The site on ABC-three component system middle component 6, from Pseudomonadaceae, posed a mixed chemical problem. Its largely helical surface set aspartates among tyrosines, leucines and methionines, so an antibody had to cover greasy side chains without stranding charges away from water. All structures and outcomes here were computed, not measured.

Target: MSMLTLDSDPVLNPVNIGAELISFMLSKESNRFQLDDLYRFVQGRFSVSYDVFAYTMDWLYLIGAVDMDERGVVQYAP

Starting antibody Fv: VH: QVQLVQSGAEVKKPGASVKVSCKAFGYTFTFDSIHWVRQAPGQGLEWVGWIVLKIGETRYAQKFQGRVTMTRDTSISTAYMELSRLRSDDTAVYYCARSRLLMGRALDSWGQGTMVTVSS VL: DIQMTQSPSSVSASVGDRVTIACQASQYLILFLNWYQQRPGKAPQLLIYKASTLHSGVPSRFSGSGSGTDFTLTINSLQPEDFATYYCQQGRSLPLTFGGGTKLEIK

Numbering is sequential along each chain. Antibody residues are marked heavy or light, and unmarked residues belong to the target. Each variant was ranked by predicted binding against the working design, the best one so far.

## Variant 1: heavy F31L, light F32K

Heavy Phe31 lay against Leu35, Asp36, Tyr39 and Tyr50, and light Phe32 against Tyr55 and Asp58. Replacing them with leucine and lysine gave a variant that ranked far lower, with no reliably modelled complex. Lost aromatic packing on either chain could have been responsible.

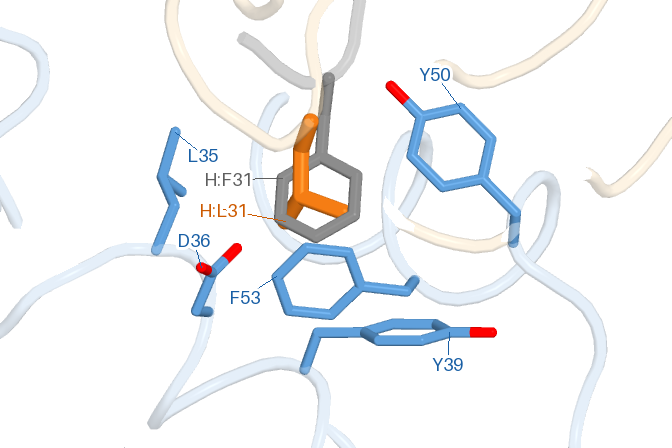
Heavy F31L, with the old side chain gray, the new one orange, and target Leu35, Asp36, Tyr39, Tyr50 and Phe53 blue. Each close-up shows one of several predicted models, with close polar atoms joined by dashes; the discussion ignores those that don't recur across predictions.

## Variant 2: heavy S33R, light L94R

Arginines replaced heavy Ser33, which grazed Tyr50, and light Leu94, which rested on Asp51. The pair ranked far lower and could not be placed with confidence. Despite the nearby negative charge, there may have been too little room for arginine.

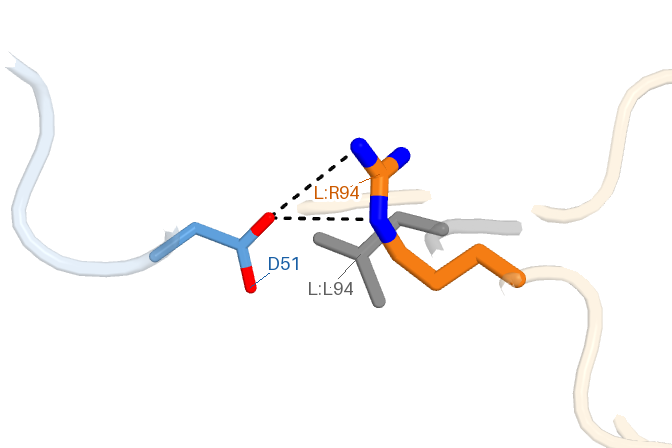
Light L94R beside target Asp51.

## Variant 3: heavy L102F

Heavy Leu102, in CDR-H3, touched Met57, Asp58, Tyr61 and Met68, and its backbone hydrogen-bonded to Asp58. Phenylalanine ranked higher and was carried forward. It kept those contacts, although heavy Leu101 lost Met57. The ring probably covered this mostly nonpolar patch better than leucine.

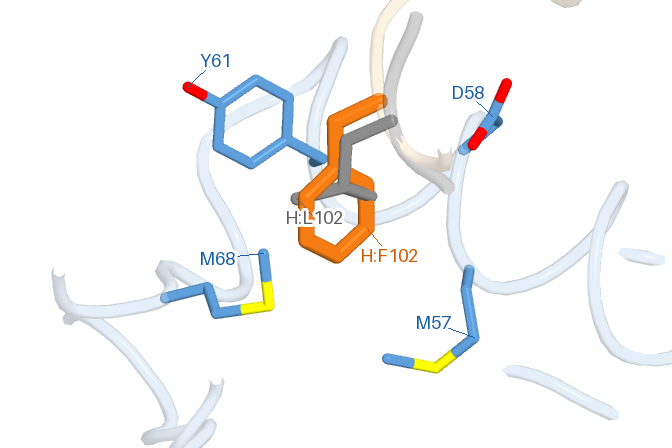
Heavy L102F among target Met57, Asp58, Tyr61 and Met68.

## Variant 4: heavy F102P, light R92W

Proline replaced the new ring on that patch, and tryptophan replaced light Arg92, a hydrogen-bond partner of Tyr55. The ranking hardly moved, so neither was kept. Proline retained Tyr61 and Met68 but lost the Asp58 bond, while tryptophan only brushed Pro14 and Tyr55. Heavy Leu101 picked up Met57 and Met68, perhaps compensating.

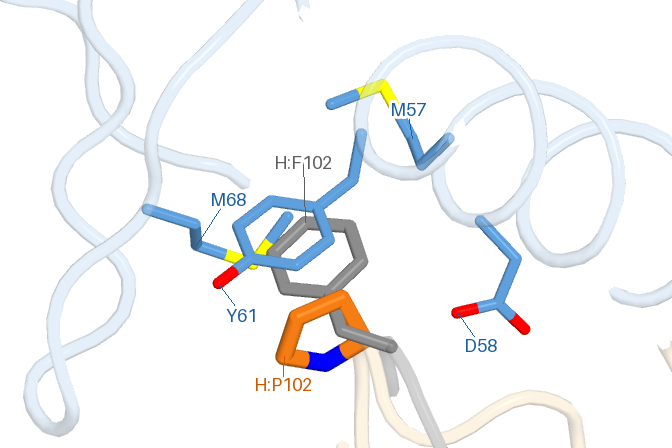
Heavy F102P with target Met57, Asp58, Tyr61 and Met68.

## Variant 5: heavy R59Q, light S93H

Heavy Arg59 formed a salt bridge with Asp51, whereas light Ser93 had no lasting contact. With glutamine and histidine in their places, the variant ranked about level and was set aside. Glutamine scarcely reached Asp51 and histidine found no partner, suggesting that this bridge contributed little.

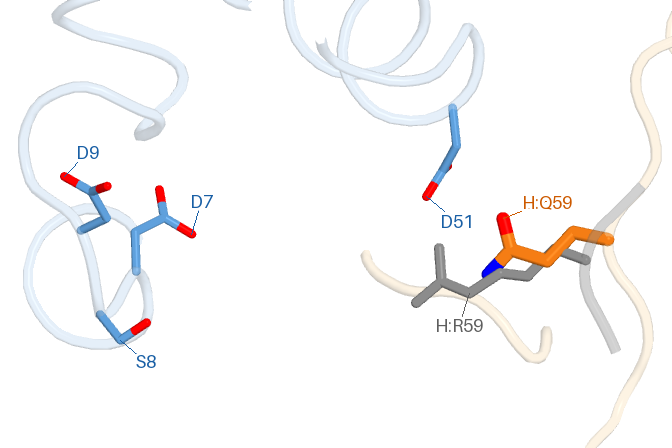
Heavy R59Q near target Asp7, Ser8, Asp9 and Asp51.

## Variant 6: heavy K54N/E57I

In CDR-H2, heavy Lys54 skimmed Asp36, while heavy Glu57 lay on Ser49 and Tyr50 and hydrogen-bonded to the latter's backbone. Heavy K54N/E57I ranked far lower, yielding no trustworthy pose. Isoleucine's side chain could not supply that bond, a plausible cause, though neither mutation was tested alone.

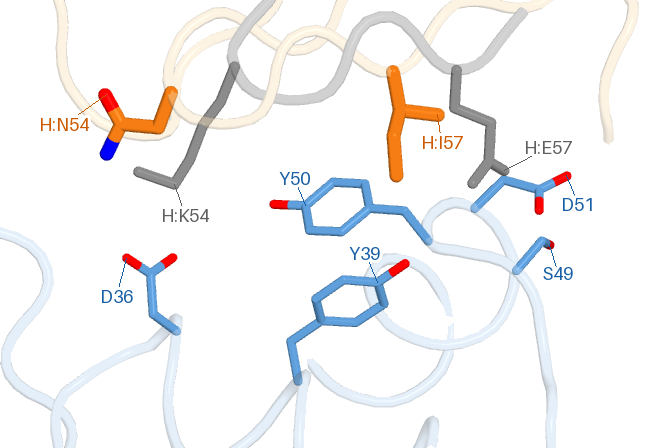
Heavy K54N/E57I with target Asp36, Tyr39, Ser49, Tyr50 and Asp51.

## Variant 7: light L29F

Light Leu29, which made no persistent target contact, became phenylalanine. The rank was essentially unchanged, and leucine stayed. The ring also failed to engage the target, so its extra surface probably went unused.

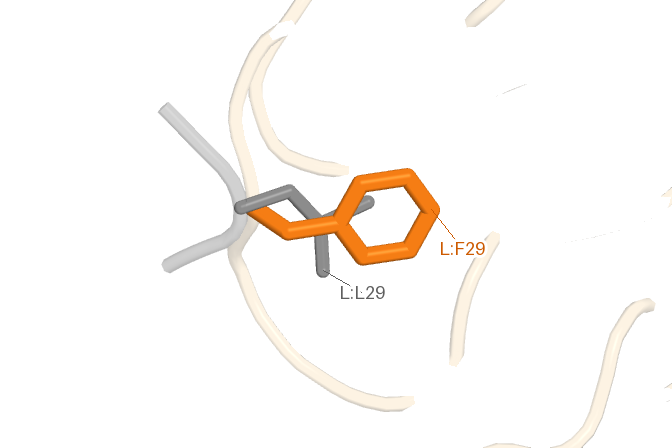
Light L29F, with no target residue close enough to draw.

## Variant 8: heavy V52K/F102D

Charges replaced heavy Val52, which touched Tyr50, and heavy Phe102, which sat among Met57, Asp58, Tyr61 and Met68. This variant ranked far lower, and its pose was uncertain. Burying either charge was likely costly, and the new aspartate may also have repelled Asp58.

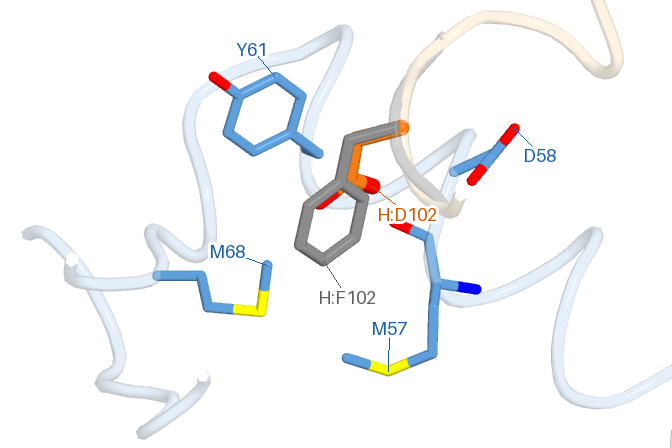
Heavy F102D laid onto the earlier design's pose, with target Met57, Asp58, Tyr61 and Met68.

## Variant 9: light S93P

Proline replaced light Ser93, still without a steady partner in CDR-L3. It ranked higher and joined the working design. Contacts did not explain this, since proline made no stable ones either. Its restricted backbone may have steadied the loop in a way serine and histidine could not.

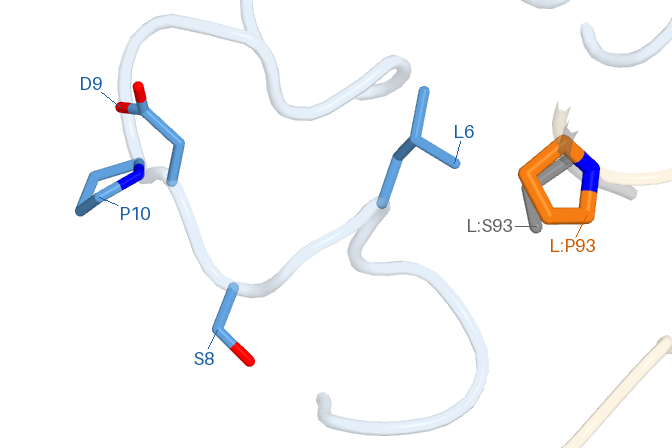
Light S93P near target Leu6, Ser8, Asp9 and Pro10.

## Variant 10: heavy L101F

Heavy Leu101, nestled against Leu35 and Ala54, was enlarged to phenylalanine. The result ranked lower. The ring additionally reached Tyr50, Phe53, Met57 and Met68, but heavy Phe31 lost Tyr39. Crowding may have outweighed the added contact.

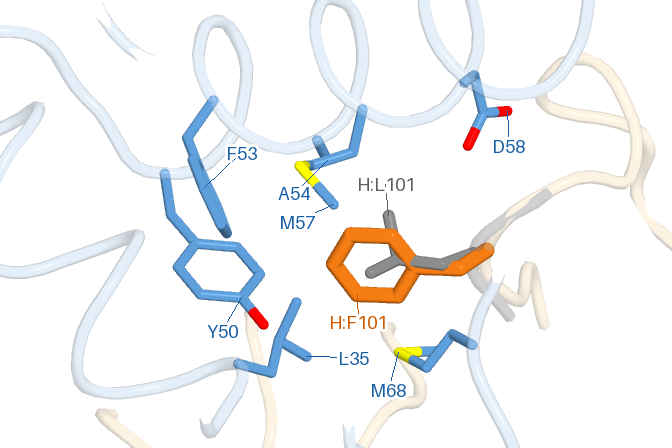
Heavy L101F among target Leu35, Tyr50, Phe53, Ala54, Met57 and Met68.

## Variant 11: light R92A

Light Arg92, which leaned on Tyr55 and hydrogen-bonded to it, was trimmed to alanine. The mutation ranked about the same and was not retained. Alanine still touched Tyr55, while light Leu31 lost Leu62. The arginine's charge and hydrogen bond appeared dispensable.

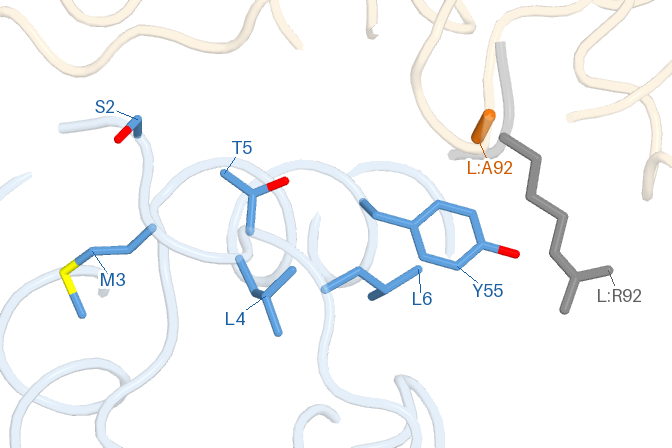
Light R92A with target Tyr55 and Ser2 through Leu6.

## Variant 12: heavy W50A/I55V

Heavy Trp50 covered Tyr50 and Asp51, and heavy Ile55 met Tyr39 and Tyr50. Shrunk to alanine and valine, they ranked lower. Alanine lost steady contact and valine only grazed Tyr39. Thinner packing around the tyrosines probably cost more than a new salt bridge from light Arg92 to Asp7 returned.

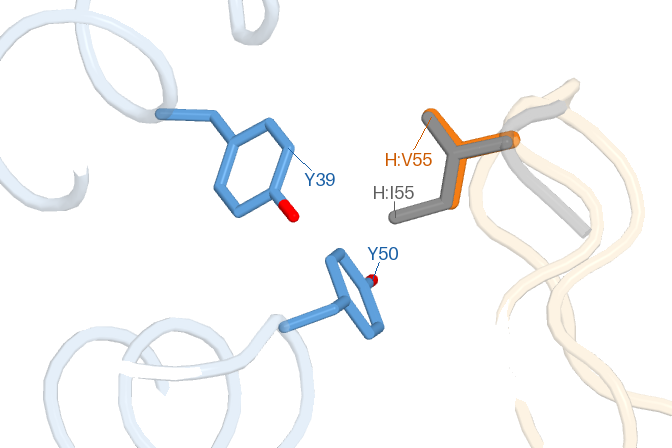
Heavy I55V beside target Tyr39 and Tyr50.

## Variant 13: light Y28K

Lysine replaced light Tyr28, which had no regular target partner. The variant ranked roughly level, leaving the working design unchanged. Lysine found no partner either, but the pose shifted: heavy Gly104 lost its bond to Asp58, and light Phe32 left Leu62. Why these losses mattered so little was unclear.

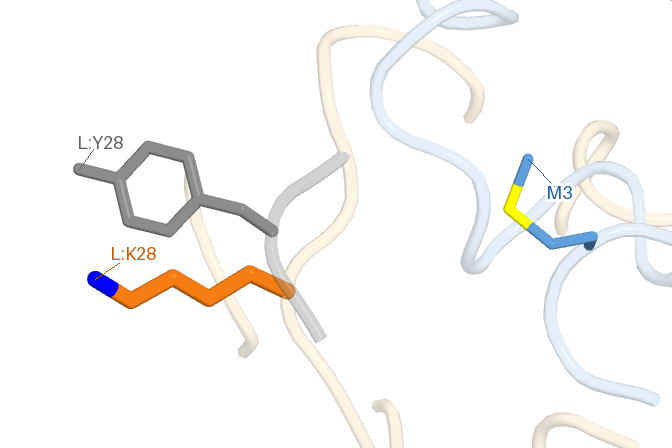
Light Y28K near target Met3.

## Variant 14: heavy G104Q, light R92T

Heavy Gly104 hydrogen-bonded to Asp58 through its backbone, and light Arg92 still bonded to Tyr55. Glutamine and threonine in their places ranked higher, and both were adopted. Glutamine preserved the backbone bond, threonine touched Tyr55 without bonding, and light Leu31 gained Tyr55 and Trp59. The light chain may have settled more snugly, though neither mutation could be credited alone.

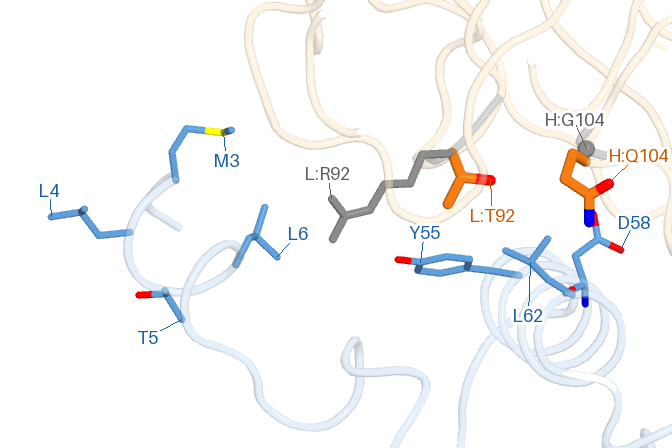
Heavy G104Q and light R92T with target residues including Tyr55, Asp58 and Leu62.

## Variant 15: heavy I55Y/R105K

Heavy Ile55 lay against Tyr39 and Tyr50, while heavy Arg105 formed a salt bridge with Asp51 and hydrogen-bonded to its backbone. Heavy I55Y/R105K ranked higher and was kept. Tyrosine maintained the packing and added a hydrogen bond to Asp36, and lysine retained only the salt bridge.

New hydrogen bonds also joined heavy Glu57 to Tyr39 and the light Leu94 backbone to Asp51. This polar network may have outweighed heavy Phe31 losing Tyr39 and heavy Lys54 losing a salt bridge to Asp36, but each mutation's share remained unknown.

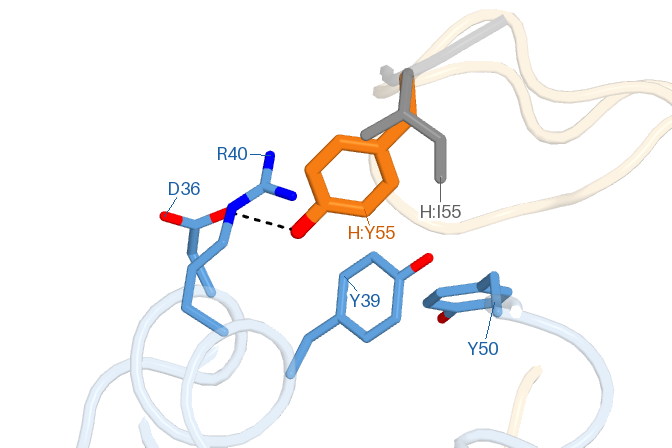
Heavy I55Y with target Asp36, Tyr39, Arg40 and Tyr50.

## What the predictions favored

Variant 15 was the best overall and ranked far higher than the start, carrying heavy I55Y/L102F/G104Q/R105K and light R92T/S93P.

Final sequence: VH: QVQLVQSGAEVKKPGASVKVSCKAFGYTFTFDSIHWVRQAPGQGLEWVGWIVLKYGETRYAQKFQGRVTMTRDTSISTAYMELSRLRSDDTAVYYCARSRLFMQKALDSWGQGTMVTVSS VL: DIQMTQSPSSVSASVGDRVTIACQASQYLILFLNWYQQRPGKAPQLLIYKASTLHSGVPSRFSGSGSGTDFTLTINSLQPEDFATYYCQQGTPLPLTFGGGTKLEIK

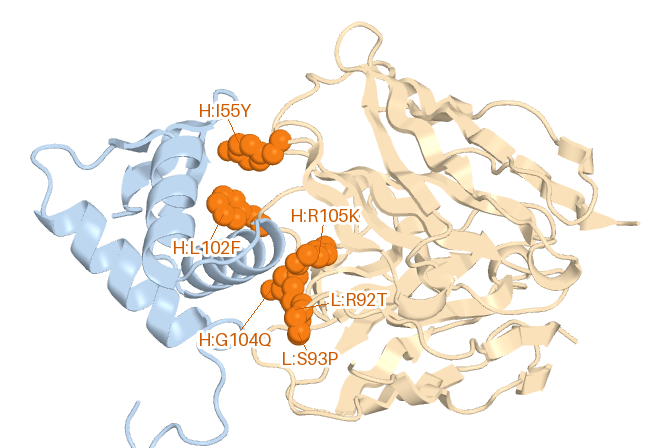
The final complex, with the target pale blue, the antibody pale orange and the changed side chains as orange spheres.

The predictions favored nonpolar CDR-H3 side chains sized to their patches: leucine at heavy 101 against Leu35 and Ala54, and phenylalanine at heavy 102 against Met57, Tyr61 and Met68. Backbone hydrogen bonds from heavy Phe102 and heavy Gln104 met Asp58. Around Tyr39 and Tyr50, the preferred design combined packing from heavy Trp50, heavy Val52 and heavy Tyr55 with hydrogen bonds from heavy Glu57, while heavy Lys105 paired with Asp51. Light 93 did best with proline, and light 92 tolerated varied side chains.

Enlarging heavy 101 to phenylalanine was disfavored. On the less certain evidence of paired mutations, so were removing the rings at heavy 31, heavy 50 and light 32, making heavy 57 nonpolar, and putting charges at heavy 33, 52 and 102 or light 94.